Nanobody variants against a pyridoxamine 5'-phosphate oxidase family protein

The target was a pyridoxamine 5'-phosphate oxidase family protein: MAKLTDEMKHMIDDGVAFIATVDHDGNPDIGPKMSIHVVDDNHIGYYERTAGQHYRNITDNGRLIVMVVDTAKKVGFRFHGPVTLHSDDDVFNKAVAFADEHGTKHPVTVPIMEITRIDSLAPGANAGKPIE

The starting nanobody, numbered sequentially along the chain, was: EVQLVESGGGLVQPGRSLTLSCAASGSNFSYHQMGWYRQAPGKQRELVAAIQGEDIYYADSVKGRFTISRDNAKNSIYLQMNSLRPEDTALYYCARIGKYNGPYDYWGQGTQVTVSS

Predicted starting complex, target first:
């Protein structure tokens, strides 16, 4: 498992992250998810509220990439790992409680990635390479 | 660092109006849920209104009387409170709510609204 640094955690929680998925035929899909957040040092989650193409893709194959960038600071990260969909469990129930407390739409499911690889996206010689 | 500063509270008579303002500092104001919460003495803090992007929520007790709005150019949110009632008396807080129950919630110091004859 790869561990999130404090910088990574702040970028994930403070900004807009993007997800990329792929369907059965190899067609990619990419888009922002406003609810992407840190679960713990080794896990990133989001609230799947729309149940659209990304949800169908993840349900089909469990493949997900999460990306965050800060163009002003010229830093960025890309996160990889297996994804578990949480429904009707403690994780899901906590997400519903959060939605009720703060007036947001209930999720259909809560995807959580166990982070196994983190790539640097900062410009320079290490761009796109895995981080220790 | 996120800082939130509320203003616009005061003493008003029932049926009157007030506008609360909250100035936020921070790089990602428009990406987060912003909200107005209130706490009356001896009661739990409650959500009054929230805004994230174009999605807006109101508590049932204020629907039709209160309007939340946002001005991204000024990094500010507002709460227009019309037809004020004594039960609206509370300390009103502006908040930027994190994406998960945890350490990234930010709260202002609050502005007092008192509705009394």
């Amino acid at each position: 498992m790869a561990k999130l640094t404090d910088e990574m955690k702040h970028m994930i929680d403070d900004g807009v992250a993007f997800i990329a998925t792929v369907d059965h035929d190899g067609n990619p899909d990419i888009g922002p998810k406003m609810s992407i957040h840190v679960v713990d040092d080794n896990h990133i989650g989001y609230y799947e509220r729309t149940a659209g193409q990304h949800y169908r893709n993840i349900t089909d194959n469990g493949r997900l990439i999460v990306m965050v960038v800060d163009t002003a600071k010229k830093v960025g990260f890309r996160f990889h790992g297996p994804v578990t969909l949480h429904s009707d469990d403690d994780v899901f129930n906590k997400a519903v409680a959060f939605a009720d407390e703060h007036g947001t739409k209930h999720p259909v499911t809560v995807p959580i990635m166990e982070i196994t690889r983190i790539d640097s996206l900062a410009p320079g010689a290490n761009a796109g390479k895995p981080i220790e | 660092e996120v800082q939130l500063v509320e203003s616009g509270g005061g003493l008003v008579q029932p049926g009157r109006s007030l506008t609360l303002s909250c100035a936020a500092s921070g790089s990602n104001f428009s990406y987060h849920q912003m909200g107005w919460y209130r706490q009356a003495p001896g009661k739990q803090r409650e959500l009054v209104a929230a805004i994230q992007g174009e999605d807006i929520y109101y508590a049932d007790s204020v629907k039709g009387r209160f309007t939340i709005s946002r001005d991204n150019a000024k990094n500010s949110i507002y709460l227009q409170m019309n037809s004020l009632r004594p039960e609206d008396t509370a300390l009103y807080y502006c908040a930027r709510i994190g994406k998960y129950n945890g350490p990234y919630d930010y709260w202002g110091q609050g502005t007092q609204v008192t509705v009394s004859s």

All structures and effects on binding were computed, and none was tested experimentally.

With leucine in place of Gln33, in the binder's CDR1, predicted binding rose. Glutamine had hydrogen-bonded to the backbone of target His102, whereas leucine packed against target Phe98, His102 and Thr104. Covering this partly aromatic patch with a nonpolar side chain was probably worth more than the hydrogen bond. The variant became the running best.

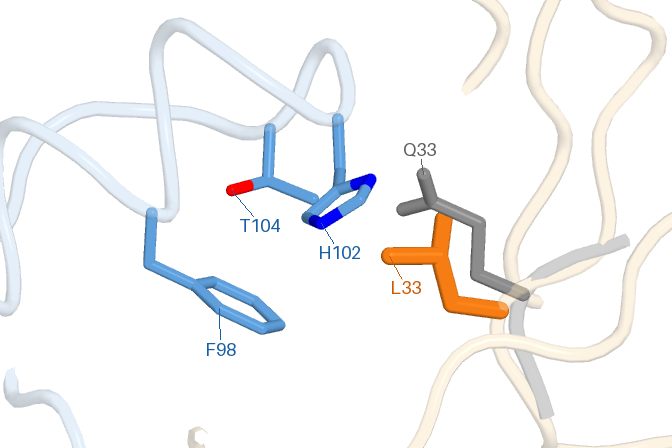
Leucine (orange) in place of Gln33 (gray), with target Phe98, His102 and Thr104 in blue. The close-ups each come from a single predicted structure, whose polar contacts are dashed; the text goes by what most predictions agree on, which may be fewer bonds.

When the binder carried tryptophan in place of Gly98, in CDR3, its predicted affinity fell sharply. Glycine had only grazed target Asp13 and Phe98, and the variant could not be placed reliably on the target. The large ring may have lacked room, or the loop may have needed glycine's backbone freedom. Gly98 stayed.

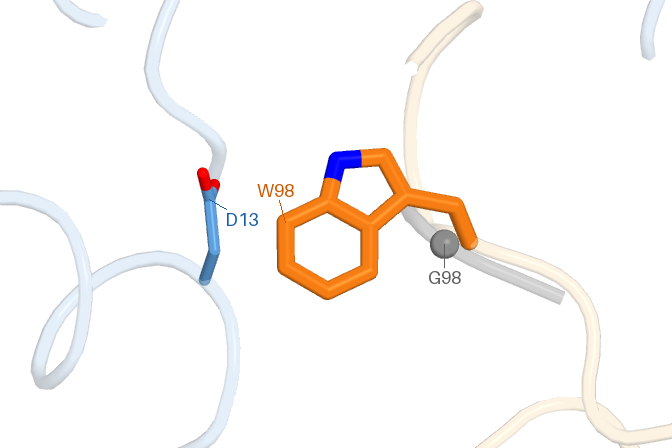
Tryptophan in place of Gly98, with target Asp13.

In the modeling, methionine in place of Gly98 appeared to compromise binding severely. Again no dependable bound arrangement emerged, and the edit was dropped. Since a flexible chain fared as poorly as a rigid ring, the position seemed intolerant of bulk in general.

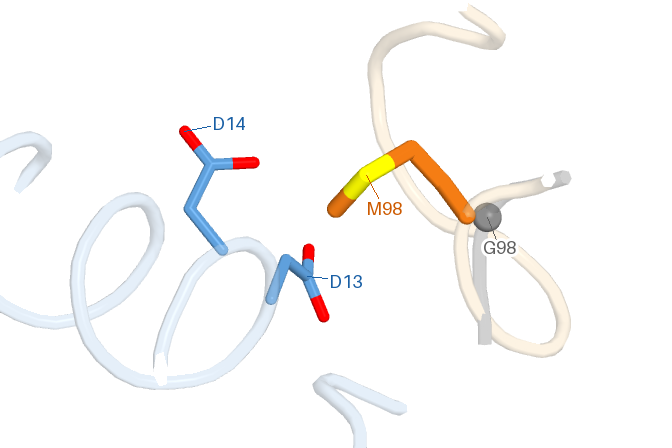
Methionine in place of Gly98, with target Asp13 and Asp14.

Introducing histidine in place of Leu33 gave looser predicted binding. Histidine kept the contact with target Thr104 and restored the hydrogen bond to the target's His102 backbone, but no longer packed against Phe98 or His102. Binder Lys99 gained a contact with target His37. Both polar residues at position 33 had now trailed leucine, suggesting a preference for nonpolar packing, and leucine stayed.

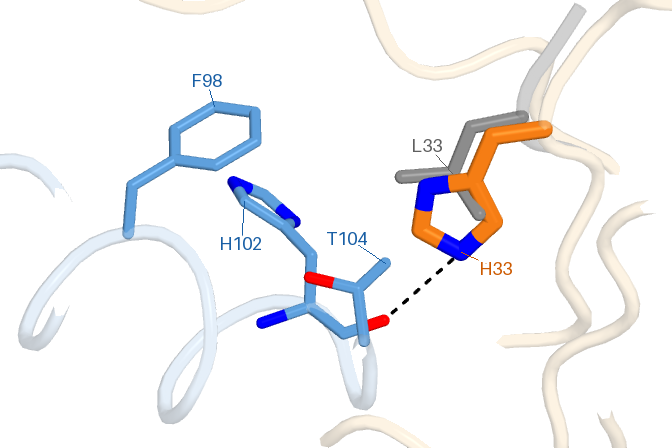
Histidine in place of Leu33, with target Phe98, His102 and Thr104.

Aspartate was tried in place of Tyr57, in CDR2, and modeled binding dropped steeply. Tyrosine had rested against target Gly103, where the absence of a side chain lets a ring approach the backbone. The variant had no trustworthy placement and was set aside. A short, charged group was probably a poor substitute for that flat surface.

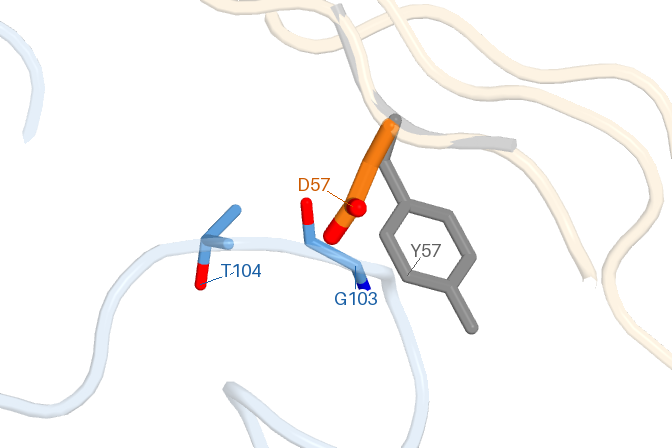
Aspartate in place of Tyr57, laid onto the earlier design's pose, with target Gly103 and Thr104.

When the binder carried arginine in place of Ser27, in CDR1, its expected affinity held about steady. A hydrogen bond to target Asp14 gave way to a salt bridge with target Asp70. Binder Asn28, Gln52 and Asp55 gained contacts with target Asp14, Met34 and Lys105, respectively, while binder Leu33 lost target His102. The gains and losses may have canceled, and serine was retained.

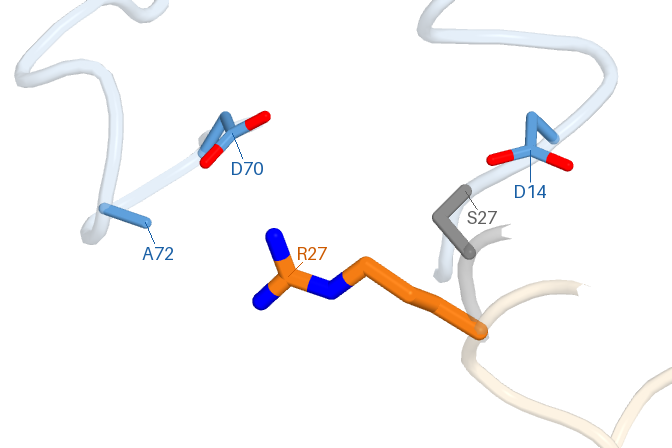
Arginine in place of Ser27, with target Asp14, Asp70 and Ala72.

By the predictions, leucine in place of Lys99, in CDR3, appeared roughly neutral. Lysine had hydrogen-bonded to the backbone of target Ile12, Asp13 and Gly15. Leucine instead packed against target Ser35 and His37, keeping the main-chain hydrogen bond to target Tyr47. Binder Asn28 and Gln52 gained hydrogen bonds to the target backbone, while binder Leu33 lost target His102. The new contacts seemed only to offset the old, and lysine stayed.

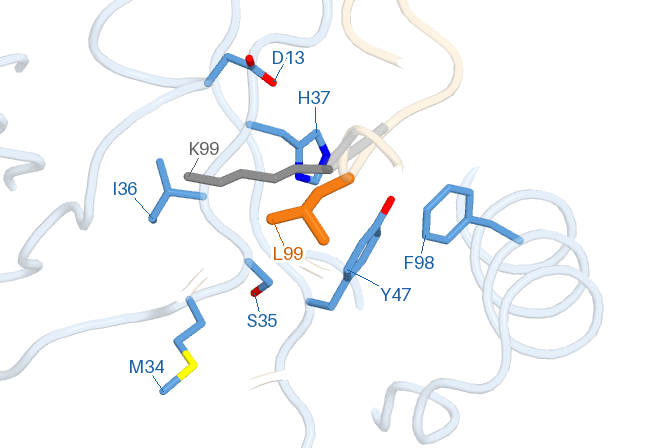
Leucine in place of Lys99, with target Asp13, Met34, Ser35, Ile36, His37, Tyr47 and Phe98.

Introducing glutamate in place of Tyr31, in CDR1, loosened computed binding. Both residues lay against target Val16 and Met34, but a carboxylate was probably costly to bury against these nonpolar side chains. Binder Tyr100 gained a contact with target Tyr47, and binder Leu33 lost target Phe98. The edit was not kept.

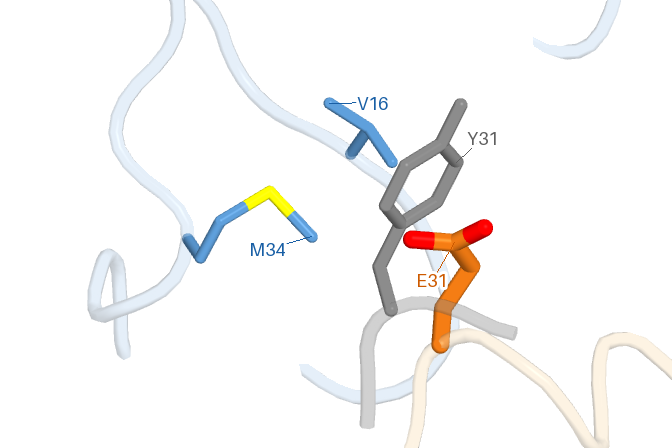
Glutamate in place of Tyr31, with target Val16 and Met34.

Methionine was tried in place of Tyr104, in CDR3, and predicted binding dropped. Tyrosine had leaned on target Asp13, whereas methionine made no lasting contact with the target, perhaps because a flexible chain held its place less well than a ring. New contacts from binder Lys99 to target Ile36 and His37 did not compensate, so tyrosine remained.

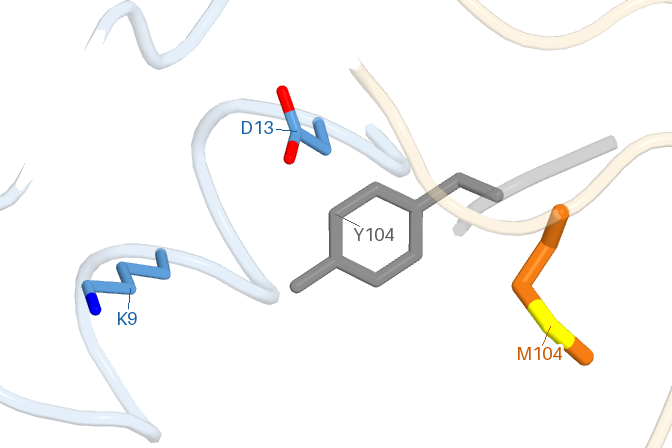
Methionine in place of Tyr104, with target Lys9 and Asp13.

When the binder carried valine in place of Tyr57, its modeled affinity fell. Valine still reached target Gly103, but its small, branched side chain probably covered that backbone less well than a ring. Binder Leu33 also lost its packing against target Phe98. The running best was unchanged.

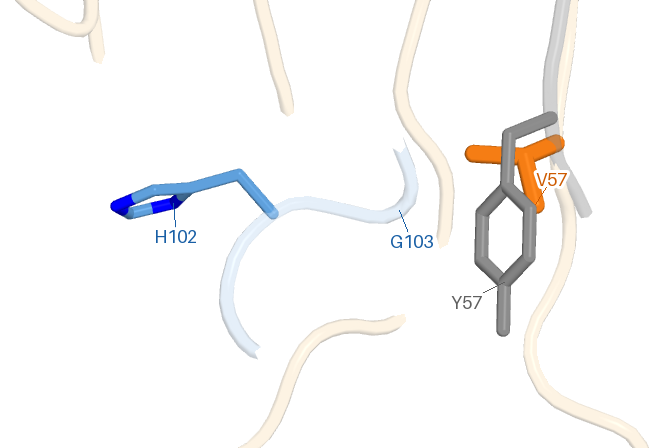
Valine in place of Tyr57, with target His102 and Gly103.

In the modeling, tryptophan in place of Tyr31 appeared to make little difference to binding. The larger ring kept target Val16 and Met34 and also reached target Pro32. Binder Gln52 met target Met34 and binder Asp55 paired with target Lys105, while binder Leu33 lost target His102. The site seemed to accept extra aromatic bulk without rewarding it, and the edit was not carried forward.

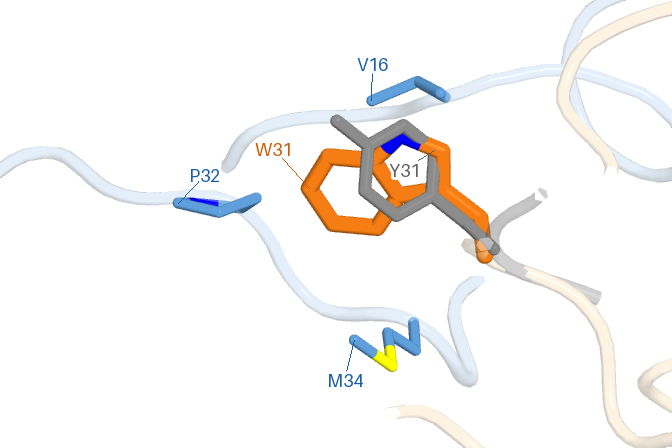
Tryptophan in place of Tyr31, with target Val16, Pro32 and Met34.

Introducing proline in place of Tyr100, in CDR3, gave tighter predicted binding. Tyrosine had packed only against target His37, while proline nestled against target His37, Tyr47 and Phe98. Binder Asn28 and Gln52 gained packing against target Val16 and Met34, respectively, and binder Lys99 hydrogen-bonded to the backbone of target Ile36. The compact ring probably fitted among the aromatic side chains and may also have stiffened the loop. This variant, carrying Leu33 and Pro100, became the running best.

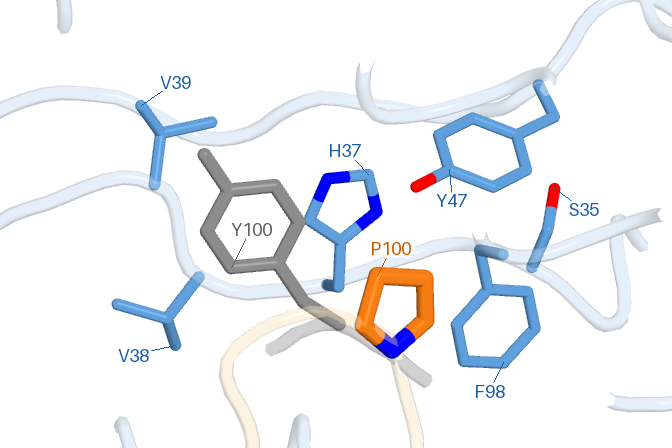
Proline in place of Tyr100, with target Ser35, His37, Val38, Val39, Tyr47 and Phe98.

Leucine was tried in place of Tyr57, and computed binding dropped sharply. Leucine still touched target Gly103, but the binder's framework lost its hold on target His102, both the hydrogen bond from Tyr37 and the packing from Leu47. Tyrosine may have helped seat that whole side of the nanobody, and it was retained.

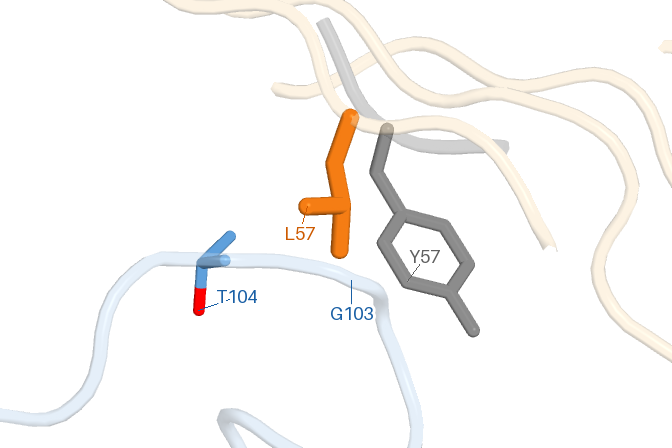
Leucine in place of Tyr57, with target Gly103 and Thr104.

When the binder carried phenylalanine in place of Tyr31, its predicted affinity rose. The ring still lay against target Val16 and Met34, and binder Tyr104 gained a hydrogen bond to target His10 and packing against target Asp14. Removing the hydroxyl plausibly suited the nonpolar patch, in keeping with the result for glutamate. Phe31 joined Leu33 and Pro100 in the running best.

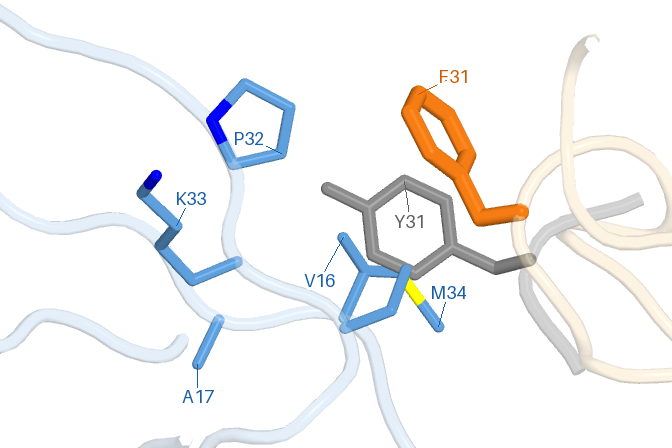
Phenylalanine in place of Tyr31, with target Val16, Ala17, Pro32, Lys33 and Met34.

By the predictions, lysine in place of Tyr106, in CDR3, appeared to compromise binding. Neither residue touched the target consistently, so the contacts did not explain the loss. The edit was dropped.

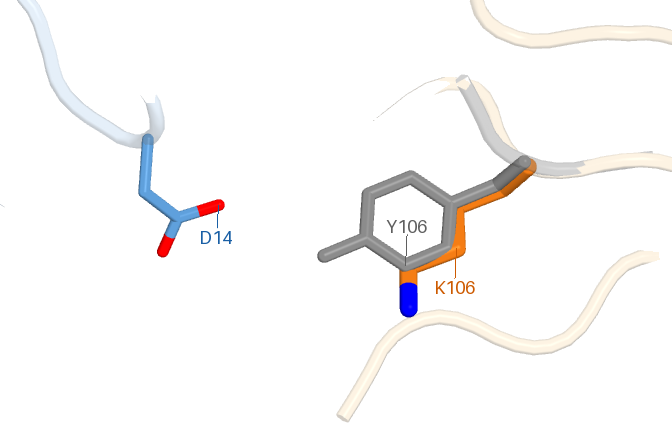
Lysine in place of Tyr106, with target Asp14.

Introducing histidine in place of Tyr106 loosened modeled binding. Histidine likewise made no stable contact with the target, though the salt bridge between binder Asp55 and target Lys105 disappeared. Tyrosine, which stayed, may have supported the shape of CDR3, but the contacts left the cause unclear.

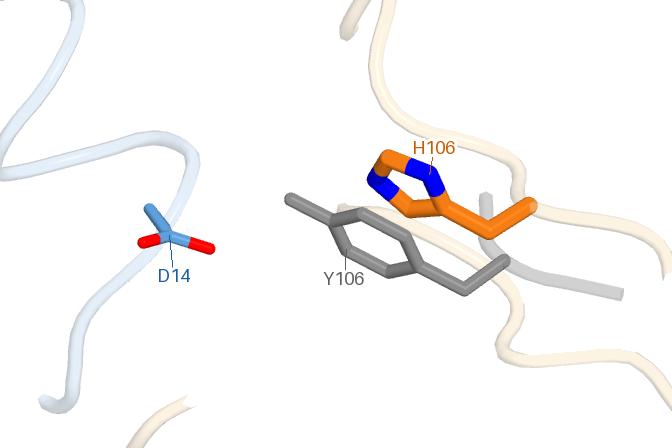
Histidine in place of Tyr106, with target Asp14.

Proline was tried in place of Ala50, in CDR2, and predicted binding dropped. Alanine had only brushed target His102 and Gly103, while proline packed against Gly103. Binder His32 and Leu33 gained contacts with target Asp14 and Phe98, respectively. However, binder Lys99 lost target Met34, and binder Tyr104 lost its hydrogen bond to target His10 and its packing against target Asp13. Proline's constrained backbone may have shifted how the nanobody sat. Alanine was kept.

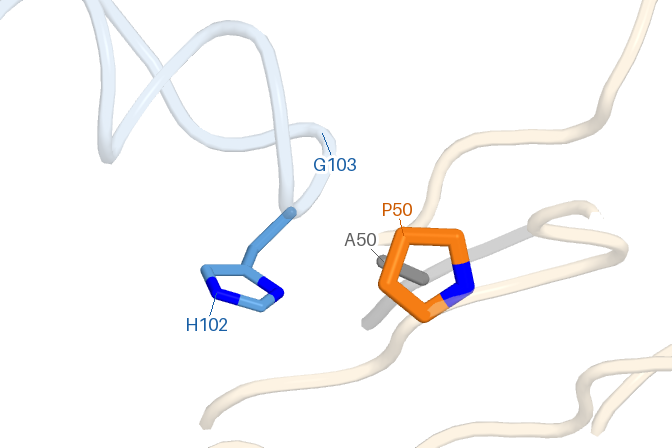
Proline in place of Ala50, with target His102 and Gly103.

The overall best design carried phenylalanine in place of Tyr31, leucine in place of Gln33 and proline in place of Tyr100. It was predicted to bind far better than the starting nanobody, with moderate confidence in the modeled interface.

Its sequence was: EVQLVESGGGLVQPGRSLTLSCAASGSNFSFHLMGWYRQAPGKQRELVAAIQGEDIYYADSVKGRFTISRDNAKNSIYLQMNSLRPEDTALYYCARIGKPNGPYDYWGQGTQVTVSS

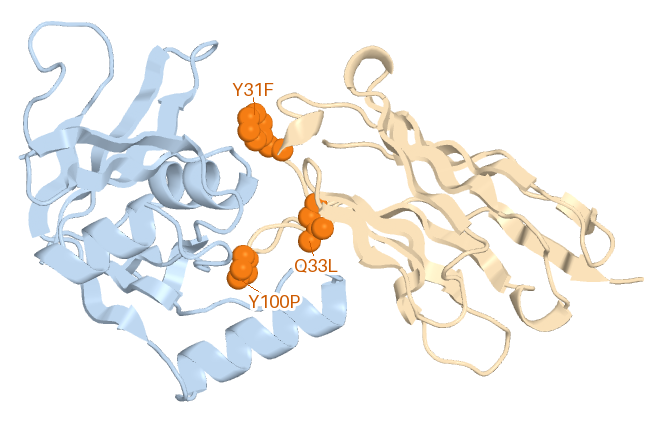
The whole final complex, with the target pale blue, the binder pale orange and the side chains that differ from the start as orange spheres.

Overall, the predictions favored nonpolar side chains shaped to the target's nonpolar and aromatic patches. These were phenylalanine at binder position 31, against target Val16 and Met34; proline at 100, against target His37, Tyr47 and Phe98; and leucine at 33, whose contacts varied and finally included only target Thr104. They also favored tyrosine at binder position 57, over target Gly103, and at 104, beside target His10, Asp13 and Asp14.

Residues that were never edited also carried the modeled interface. Binder Tyr37, Leu47 and Ile97 surrounded target His102, binder Arg96 and Asp55 formed salt bridges with target Asp14 and Lys105, respectively, and binder Asn101 hydrogen-bonded to target Val38 and Lys94. Some latitude existed at binder position 27, which accepted serine or arginine, and at 99, which accepted lysine or leucine.

On the binder, the predictions disfavored bulk at Gly98, acidic or aliphatic replacements for Tyr57, a negative charge at 31, the polar residues tried at 33, methionine at 104 and proline at 50. They also favored keeping Tyr106, even though it made no lasting contact with the target.